Side-chain swaps in a minibinder against a Pseudomonas HEAT repeat protein

The surface that this binder covers on its target, a HEAT repeat domain-containing protein from Pseudomonas, has two parts: a strand near the amino terminus, and a broad face of helices where hydrophobic side chains lie among charged ones. The binder, 92 residues long, pairs its first strand with the target's strand and lays other strands and loops across the helices.

Target sequence: MTMRYHDPSLDHDKAVRYLATTDRSKVTEALISIGLNEMDGGWAQNTCFQFIGHPDDDIASAAIVAIGHIARRFGEIDMTKIIPAFEQARRRGTALSASVNDAMDDIEMFT

Starting binder sequence: GFSLDFFIDLEGGGLVYVDIILLIDKKTGKEYYSIRLYIYPDIPDEELLEVAKKVAEEFIEDNKDKLPNVSLDSDAVKIEPNEKFVKVRIDI

The two are predicted to dock like this:
């Protein structure tokens, strides 16, 4: 097994371009990078929130994980929007339920 | 606090996101490492588990000063595989 490592550190313009593609891996990478790096917490949160309901479970999962990262970095998250979206995501299956659990652990630890 | 995040590009085209963070167990007050691996898109479950074990082994080796008596087989290490997700917990 050959593994190549790279940082989740897209700049703002590249992250926005990746989000606009149909490439699942690029959209996923952009969401994670936004959660970890974007300086504008409000923009980052709203952007990732738009993808939680995405029909592709990989993309929805990345959005959920990114919300957890935003909670870690900024110490706050809009729970009134996030809780209903997370509950809907849990009903989609075990993979999203696991991502919701991780993001909620982050929210509870850091906010 | 500690955190470390990176992507792994697999030869087959899979993208693995690795998130390592030091947490506090609220029941015991003790610190533990949480290694969370997410796969995008799917690879075989066995391949994700192999990636998870390799990441955990490398982490343990790189942090031997904090984890001197730990190996993957230790009771301190718990691996929780899921279809698209593996969580490894390492108690300190």
């Amino acid at each position: 097994m050959t593994m190549r490592y790279h940082d989740p550190s897209l700049d703002h313009d590249k992250a926005v371009r990746y989000l606009a593609t149909t490439d699942r891996s690029k959209v996923t990478e952009a969401l994670i990078s936004i959660g970890l790096n974007e300086m504008d917490g409000g923009w980052a949160q709203n952007t990732c929130f738009q993808f939680i309901g995405h029909p592709d479970d990989d993309i929805a999962s990345a959005a959920i994980v990114a919300i957890g990262h935003i909670a870690r970095r900024f110490g706050e998250i809009d729970m009134t929007k996030i809780i209903p979206a997370f509950e809907q995501a849990r009903r989609r299956g075990t993979a999203l339920s696991a991502s919701v659990n991780d993001a909620m652990d982050d929210i509870e630890m850091f906010t | 606090g500690f955190s470390l995040d990176f992507f792994i590009d697999l030869e087959g085209g899979g993208l693995v996101y690795v998130d390592i963070i030091l947490l506090i167990d609220k029941k015991t007050g003790k610190e533990y490492y949480s290694i969370r691996l997410y796969i995008y898109p799917d690879i075989p479950d066995e391949e994700l588990l192999e990636v998870a074990k390799k990441v955990a082994e490398e982490f343990i080796e790189d942090n031997k000063d904090k984890l001197p008596n730990v190996s993957l087989d230790s009771d301190a290490v718990k691996i929780e595989p899921n279809e698209k997700f593996v969580k490894v917990r390492i108690d300190i």

Nothing here is measured: the structures are computed, and each change in binding reflects how a structure prediction model rates that variant's interface. Each design is made from the best design so far and compared with it, and every swap is in the binder.

1. What does a larger side chain do in the binder's first strand, where L10F replaces a leucine that only grazes the target's Thr2 and Met3? Predicted binding is unchanged. Phe10 lies against the target's Met1 and Met3, but extra contact at the very end of a chain may be worth little. The starting design stays.

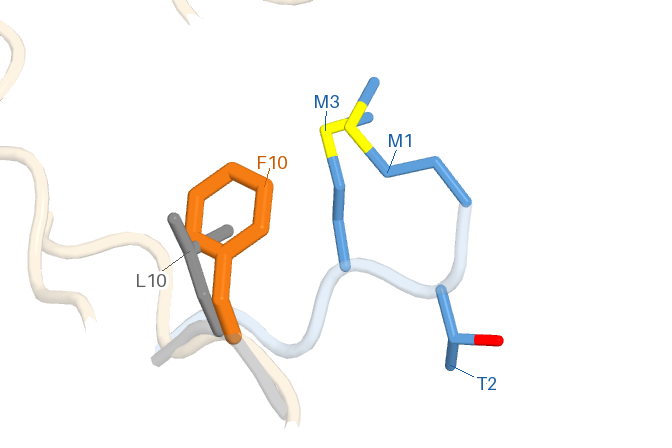
L10F beside the target's Met1, Thr2 and Met3, with the old side chain gray, the new one orange and target residues blue. In every panel, a dashed line is a polar contact in that particular model; the text goes by what most predictions agree on, which may be fewer bonds.

2. The binder's loop residue Tyr40 rests on the target's Thr28, Asp58 and Ala62 and hydrogen bonds to Ser61, so what happens when Y40F removes its hydroxyl? The swap is predicted to be neutral and is not kept. Phe40 touches all four residues, which suggests that the ring matters more than the hydrogen bond.

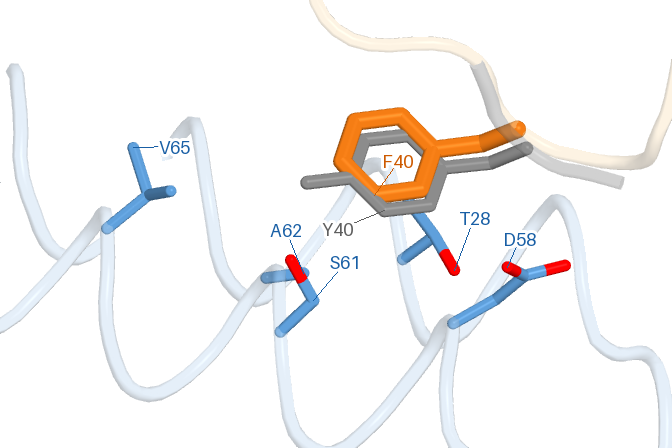
Y40F with the target's Thr28, Asp58, Ser61 and Ala62.

3. How does the design fare with D5Q, which replaces a first-strand aspartate lying against the target's Leu36? Predicted binding is improved, and this becomes the best design so far. Gln5 still meets Leu36, and an uncharged amide is probably easier to place beside a hydrophobic residue than a carboxylate. Elsewhere, the binder's Leu23 gains contact with the target's Phe110, while the binder's Tyr17 leaves Leu36.

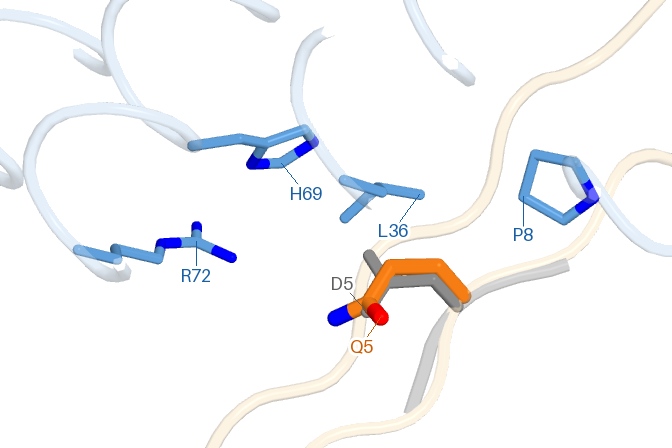
D5Q with the target's Pro8, Leu36, His69 and Arg72.

4. The binder's Asp9 pairs with the backbone of the target's Arg4, hydrogen bonds to His6 and sits near the like-charged Glu29; its Phe85, in the fifth strand, leans on the target's Ala98 and Asp102. What follows from D9M/F85N? Predicted binding is unchanged, and neither swap is kept. Met9 retains only the backbone pairing, while Asn85 touches Ala98 and bonds to the backbone of the target's Ala95. Gains and losses may cancel.

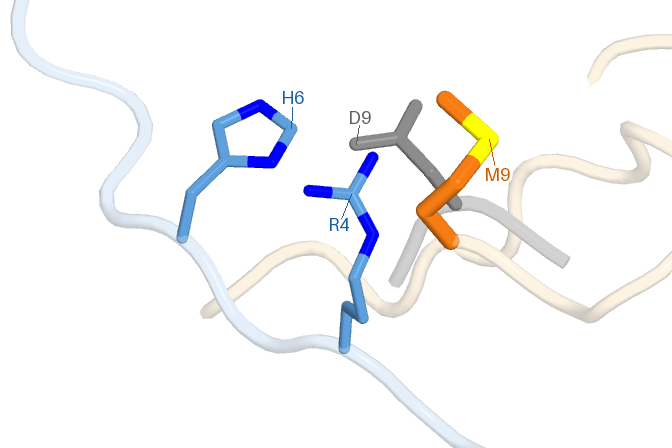
D9M with the target's Arg4 and His6.

5. What about P41S/E47I, which changes a loop proline touching the target's Arg24 and Asp58, and a first-helix glutamate touching its Met1? The pair is predicted to be beneficial, and both swaps are carried forward. Ser41 makes a backbone hydrogen bond to Asp58, and the binder's Asp42 gains a salt bridge with Arg24, although Ile47 hardly reaches Met1 and the binder's Tyr40 loses its bond to the target's Ser61. Serine has the backbone NH that proline lacks, which may help the loop settle, but neither swap can be credited alone.

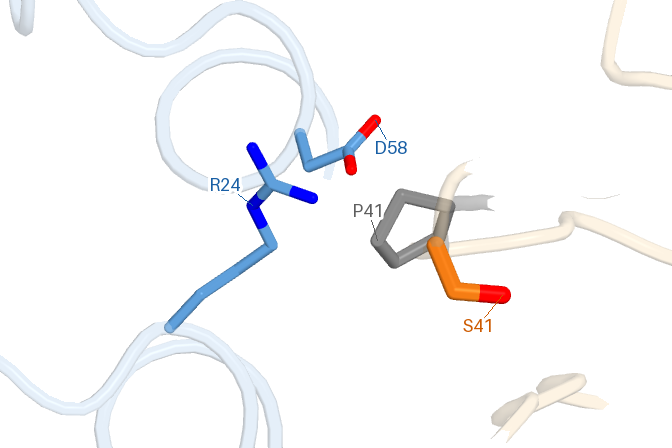
P41S with the target's Arg24 and Asp58.

6. Leu15, in the binder's second strand, touches the target's Ser25. What does a positive charge do here, through L15K? Predicted binding is unchanged, so leucine stays. Lys15 hydrogen bonds to Ser25 and forms a salt bridge with the target's Glu29, but these bonds may only repay the cost of taking polar groups away from water.

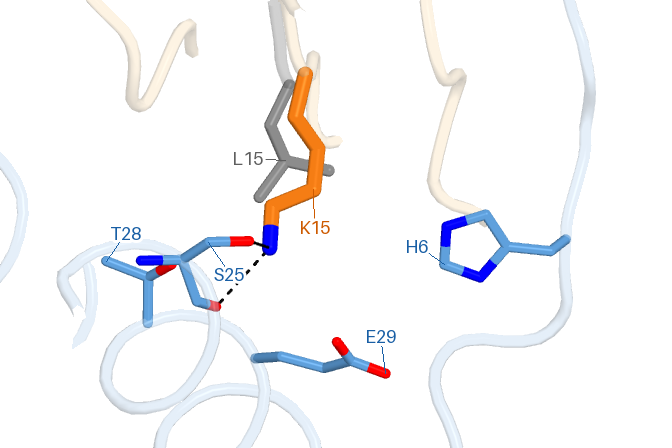
L15K with the target's His6, Ser25, Thr28 and Glu29.

7. Does one carbon matter when I8V shortens a first-strand isoleucine lying against the target's Met3 and Tyr5? This swap is predicted to be neutral and is set aside. Val8 keeps both contacts, and as another beta-branched residue it presumably suits the strand about as well.

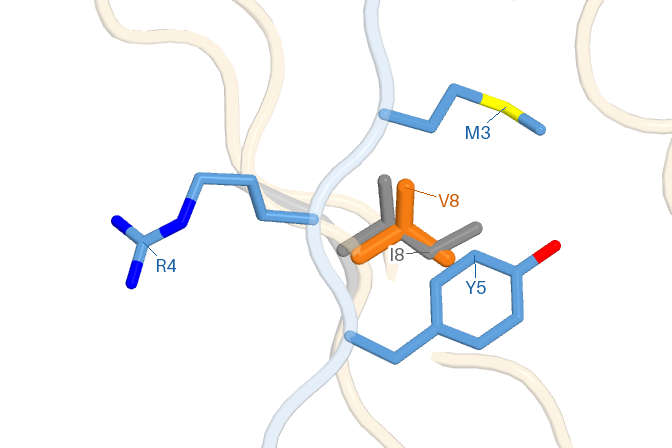
I8V with the target's Met3, Arg4 and Tyr5.

8. What comes of K26H, in a binder loop where lysine just reaches the target's Glu108? Predicted binding is unchanged, and lysine remains. His26 brushes the target's Met109 instead, so neither side chain seems engaged enough to matter.

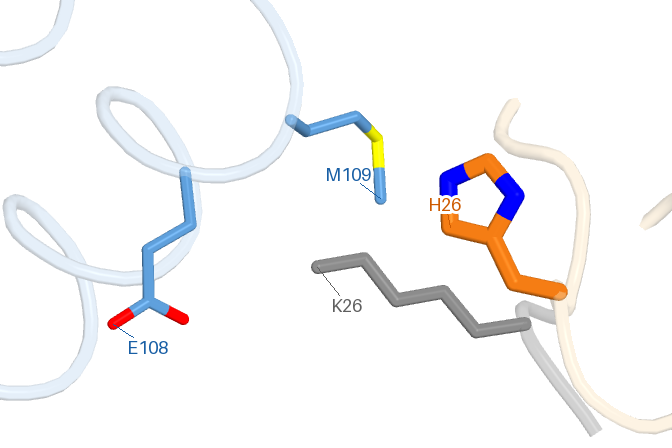
K26H with the target's Glu108 and Met109.

9. Lys54, on the binder's first helix, lies against the target's Met3. How does the interface respond when K54M removes its charge? The change is predicted to be neutral and is dropped. Met54 holds the same contact, probably doing what the hydrocarbon part of lysine already does.

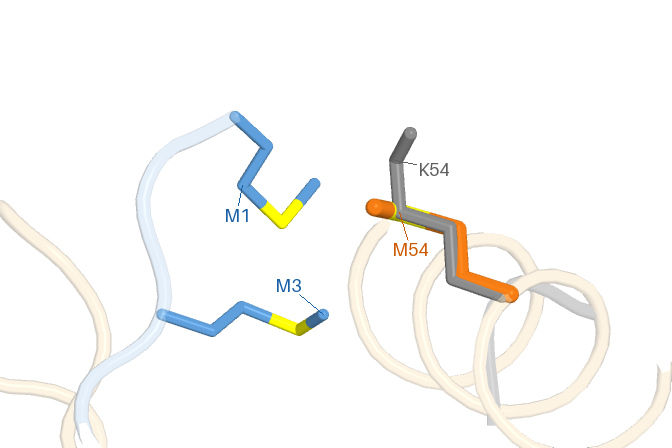
K54M with the target's Met1 and Met3.

10. The binder's Tyr40 now covers the target's Thr28, Asp58, Ser61 and Ala62, and its first-helix Val51 meets the target's Met1 and Met3. What if Y40I/V51F removes one ring and adds another? Predicted binding is reduced, and the pair is discarded. Ile40 reaches only Thr28, while Phe51 finds no new partner. The lost coverage at position 40 is the likelier cause, though this design does not separate the two swaps.

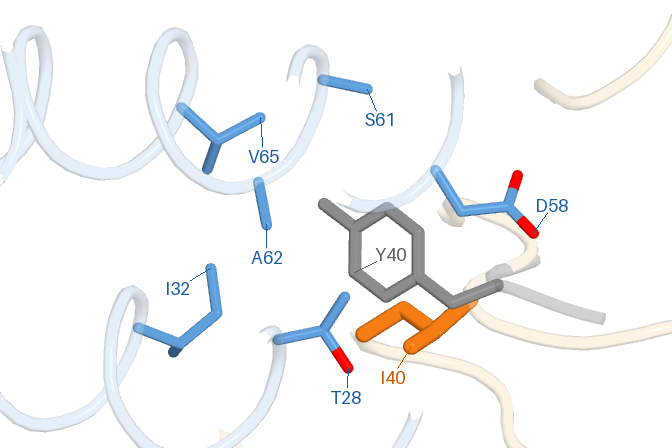
Y40I with the target's Thr28, Asp58, Ser61 and Ala62.

11. What happens with Y38R, where a third-strand tyrosine touches the target's Val65 and hydrogen bonds to its Asp102? Predicted binding is unchanged, and tyrosine is retained. Arg38 bonds instead to the target's Ser61 and the backbone of its Ala95, so the new contacts plausibly make up for the old.

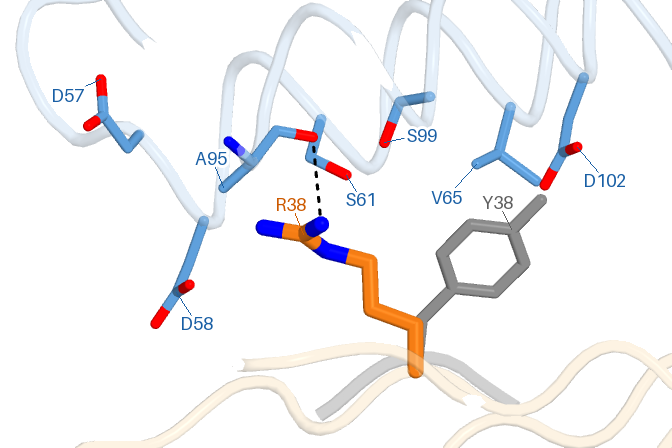
Y38R with the target's Ser61, Val65, Ala95 and Asp102.

12. Next along that strand, the binder's Ile39 makes only glancing contact with the target's Asp58. What does trimming it with I39A do? Predicted binding is improved, making this the best design so far. Ala39 hardly meets Asp58 either, so its own contacts do not explain the gain. The neighboring Tyr40 regains its hydrogen bond to the target's Ser61, perhaps a sign that a smaller residue lets the loop sit better.

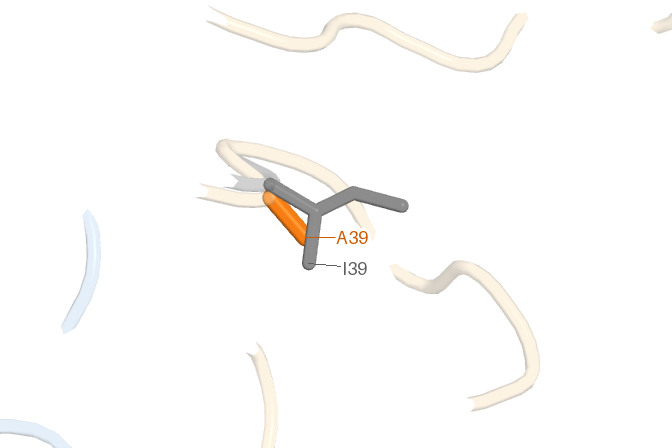
I39A, with no target residue close enough to be drawn.

13. The binder's Leu23, in the second strand, rests on the target's Met109 and Phe110, and its first-helix Glu58 hydrogen bonds to the target's Tyr5. Where does L23Y/E58L lead? Together the swaps are predicted to be neutral, and neither is adopted. Tyr23 keeps both partners, adds the target's Asp105 and bonds to its Asp106, while Leu58 nearly loses touch with Tyr5. One may offset the other, or both may matter little.

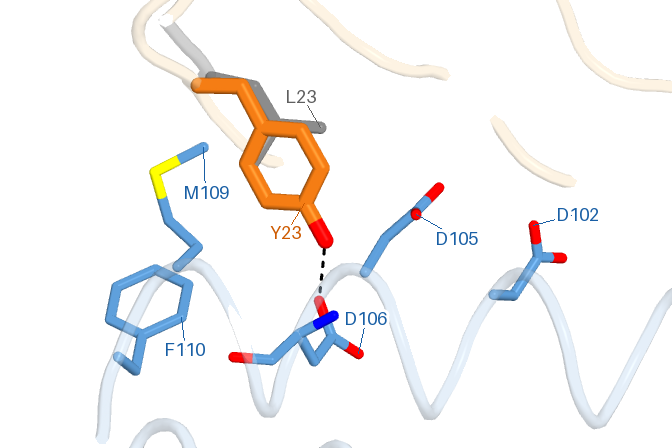
L23Y with the target's Asp105, Asp106, Met109 and Phe110.

14. In the binder's first strand, Phe7 pairs with the backbone of the target's His6 and contacts His6, Pro8, Glu29 and Ile32. In its second, Tyr17 contacts the target's Ile32, Val65 and His69, hydrogen bonding to the last. What is the effect of F7N/Y17I? It is predicted to be deleterious, so both rings stay. Asn7 keeps the backbone pairing but loses Glu29 and Ile32, and Ile17 retains only Ile32. Poorer coverage of the hydrophobic patch around Ile32 is a likely reason, though each swap's share is unknown.

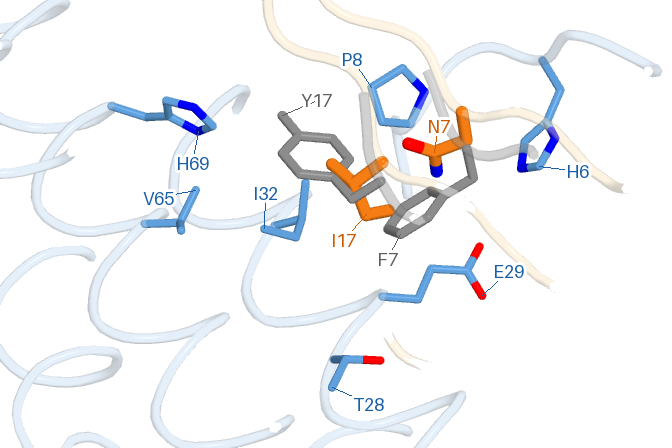
F7N/Y17I with the target's His6, Pro8, Glu29, Ile32, Val65 and His69.

15. In the best design so far, the binder's Lys26 forms a salt bridge with the target's Glu108. Does K26R make a difference? Predicted binding is unchanged, and the swap is not kept. Arg26 forms the same bridge, and with histidine also neutral here, this loop position appears tolerant.

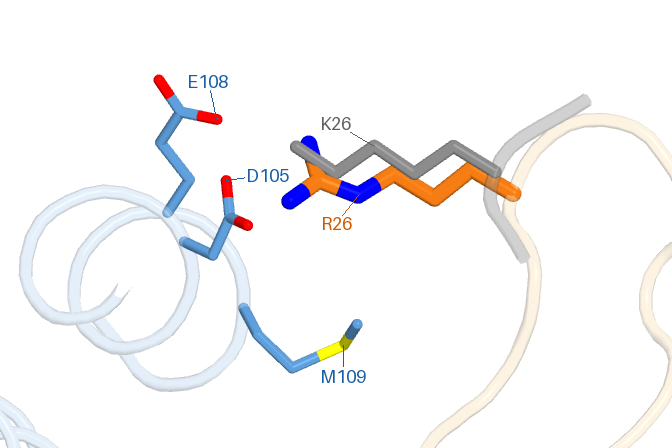
K26R with the target's Asp105, Glu108 and Met109.

16. The binder's Tyr40 now spans the target's Thr28, Ile32, Asp58, Ser61 and Ala62, with hydrogen bonds to Ser61 and the Ala62 backbone. How does Y40V fare? Predicted binding is reduced, and tyrosine stays. Val40 touches only Thr28, as isoleucine does in design 10. Because this swap comes alone, it is firmer evidence that a short, branched side chain cannot fill the site.

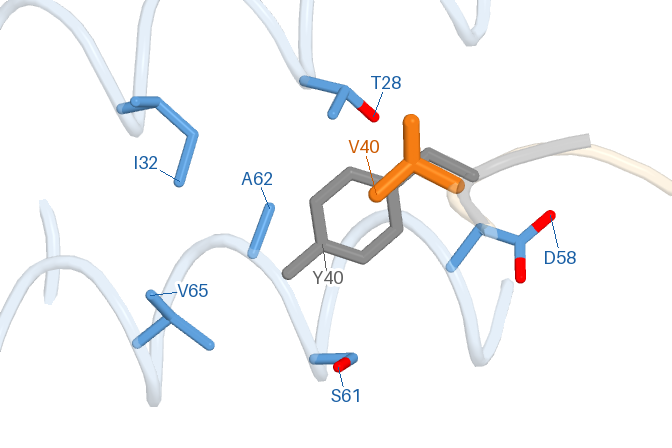
Y40V with the target's Thr28, Ile32, Asp58, Ser61 and Ala62.

17. What does A39Y do, placing a ring where the binder's alanine scarcely meets the target's Asp58? The swap is predicted to be deleterious, and alanine is retained. Tyr39 makes no more contact with the target, and the binder's Tyr40 loses its bond to the target's Ser61. Alanine outperforms both isoleucine and tyrosine, so bulk here may disturb the adjoining loop.

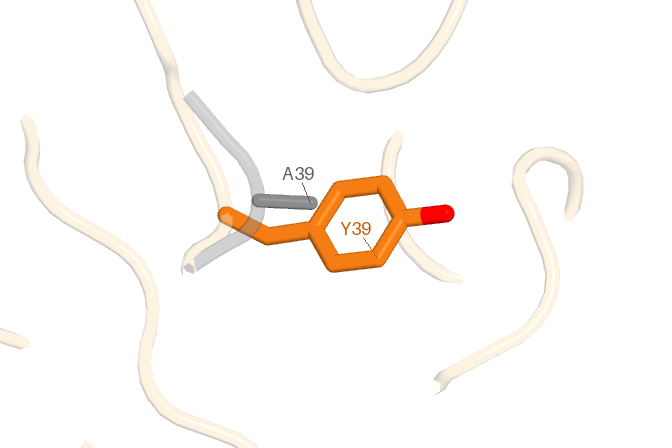
A39Y, with no target residue near enough to be drawn.

18. With Ala39 beside it, and its hydroxyl bonded to the target's Ser61 and Ala62, how does the binder's Tyr40 respond to Y40F? Predicted binding is unchanged, and tyrosine is kept. Phe40 gives up those bonds and the contact with the target's Asp58, but still covers its Thr28, Ile32, Ser61 and Ala62. The Ser61 bond that comes and goes with position 39 is therefore more likely a marker of loop placement than the cause of those outcomes.

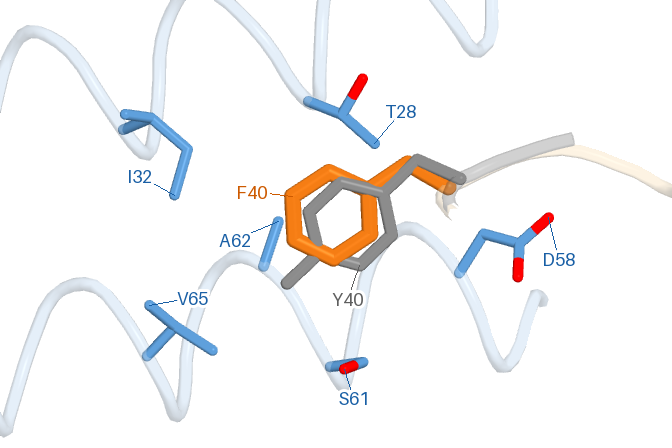
Y40F with the target's Thr28, Ile32, Asp58, Ser61 and Ala62.

The best design overall is design 12, which carries D5Q/I39A/P41S/E47I. Its predicted binding is greatly improved over the start, and its interface is modelled with confidence.

Final binder sequence: GFSLQFFIDLEGGGLVYVDIILLIDKKTGKEYYSIRLYAYSDIPDEILLEVAKKVAEEFIEDNKDKLPNVSLDSDAVKIEPNEKFVKVRIDI

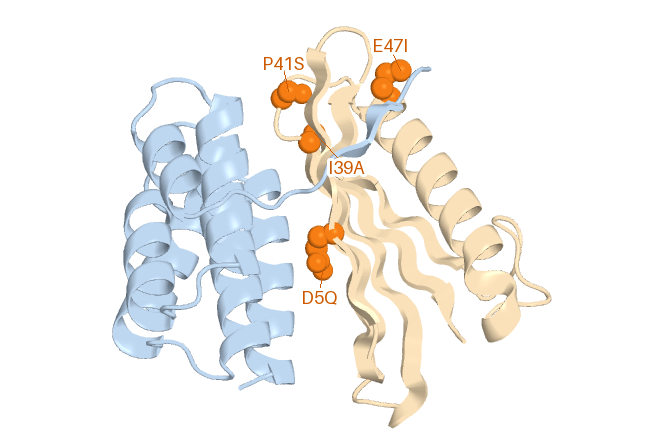
The whole final complex, with the target pale blue, the binder pale orange and the side chains that differ from the start as orange spheres.

What, then, does this target want from a binder? The predictions favor a first strand that pairs with the target's amino-terminal strand, and aromatic rings laid across its helices. The clearest case is binder position 40, where tyrosine or phenylalanine covers the target's Thr28, Ile32, Ser61 and Ala62. The binder's Phe7 and Tyr17, judged only as a pair, extend that coverage around the target's Ile32.

Around these rings, the predictions favor uncharged glutamine over aspartate at binder position 5, a small residue at 39, and Ser41 together with Ile47. They disfavor short, branched side chains at 40, bulk at 39, and removing the rings at 7 and 17 together. Binder positions 8, 10, 15, 26, 38 and 54 tolerate the swaps tried, and added contacts there, even a new salt bridge, leave predicted binding unchanged.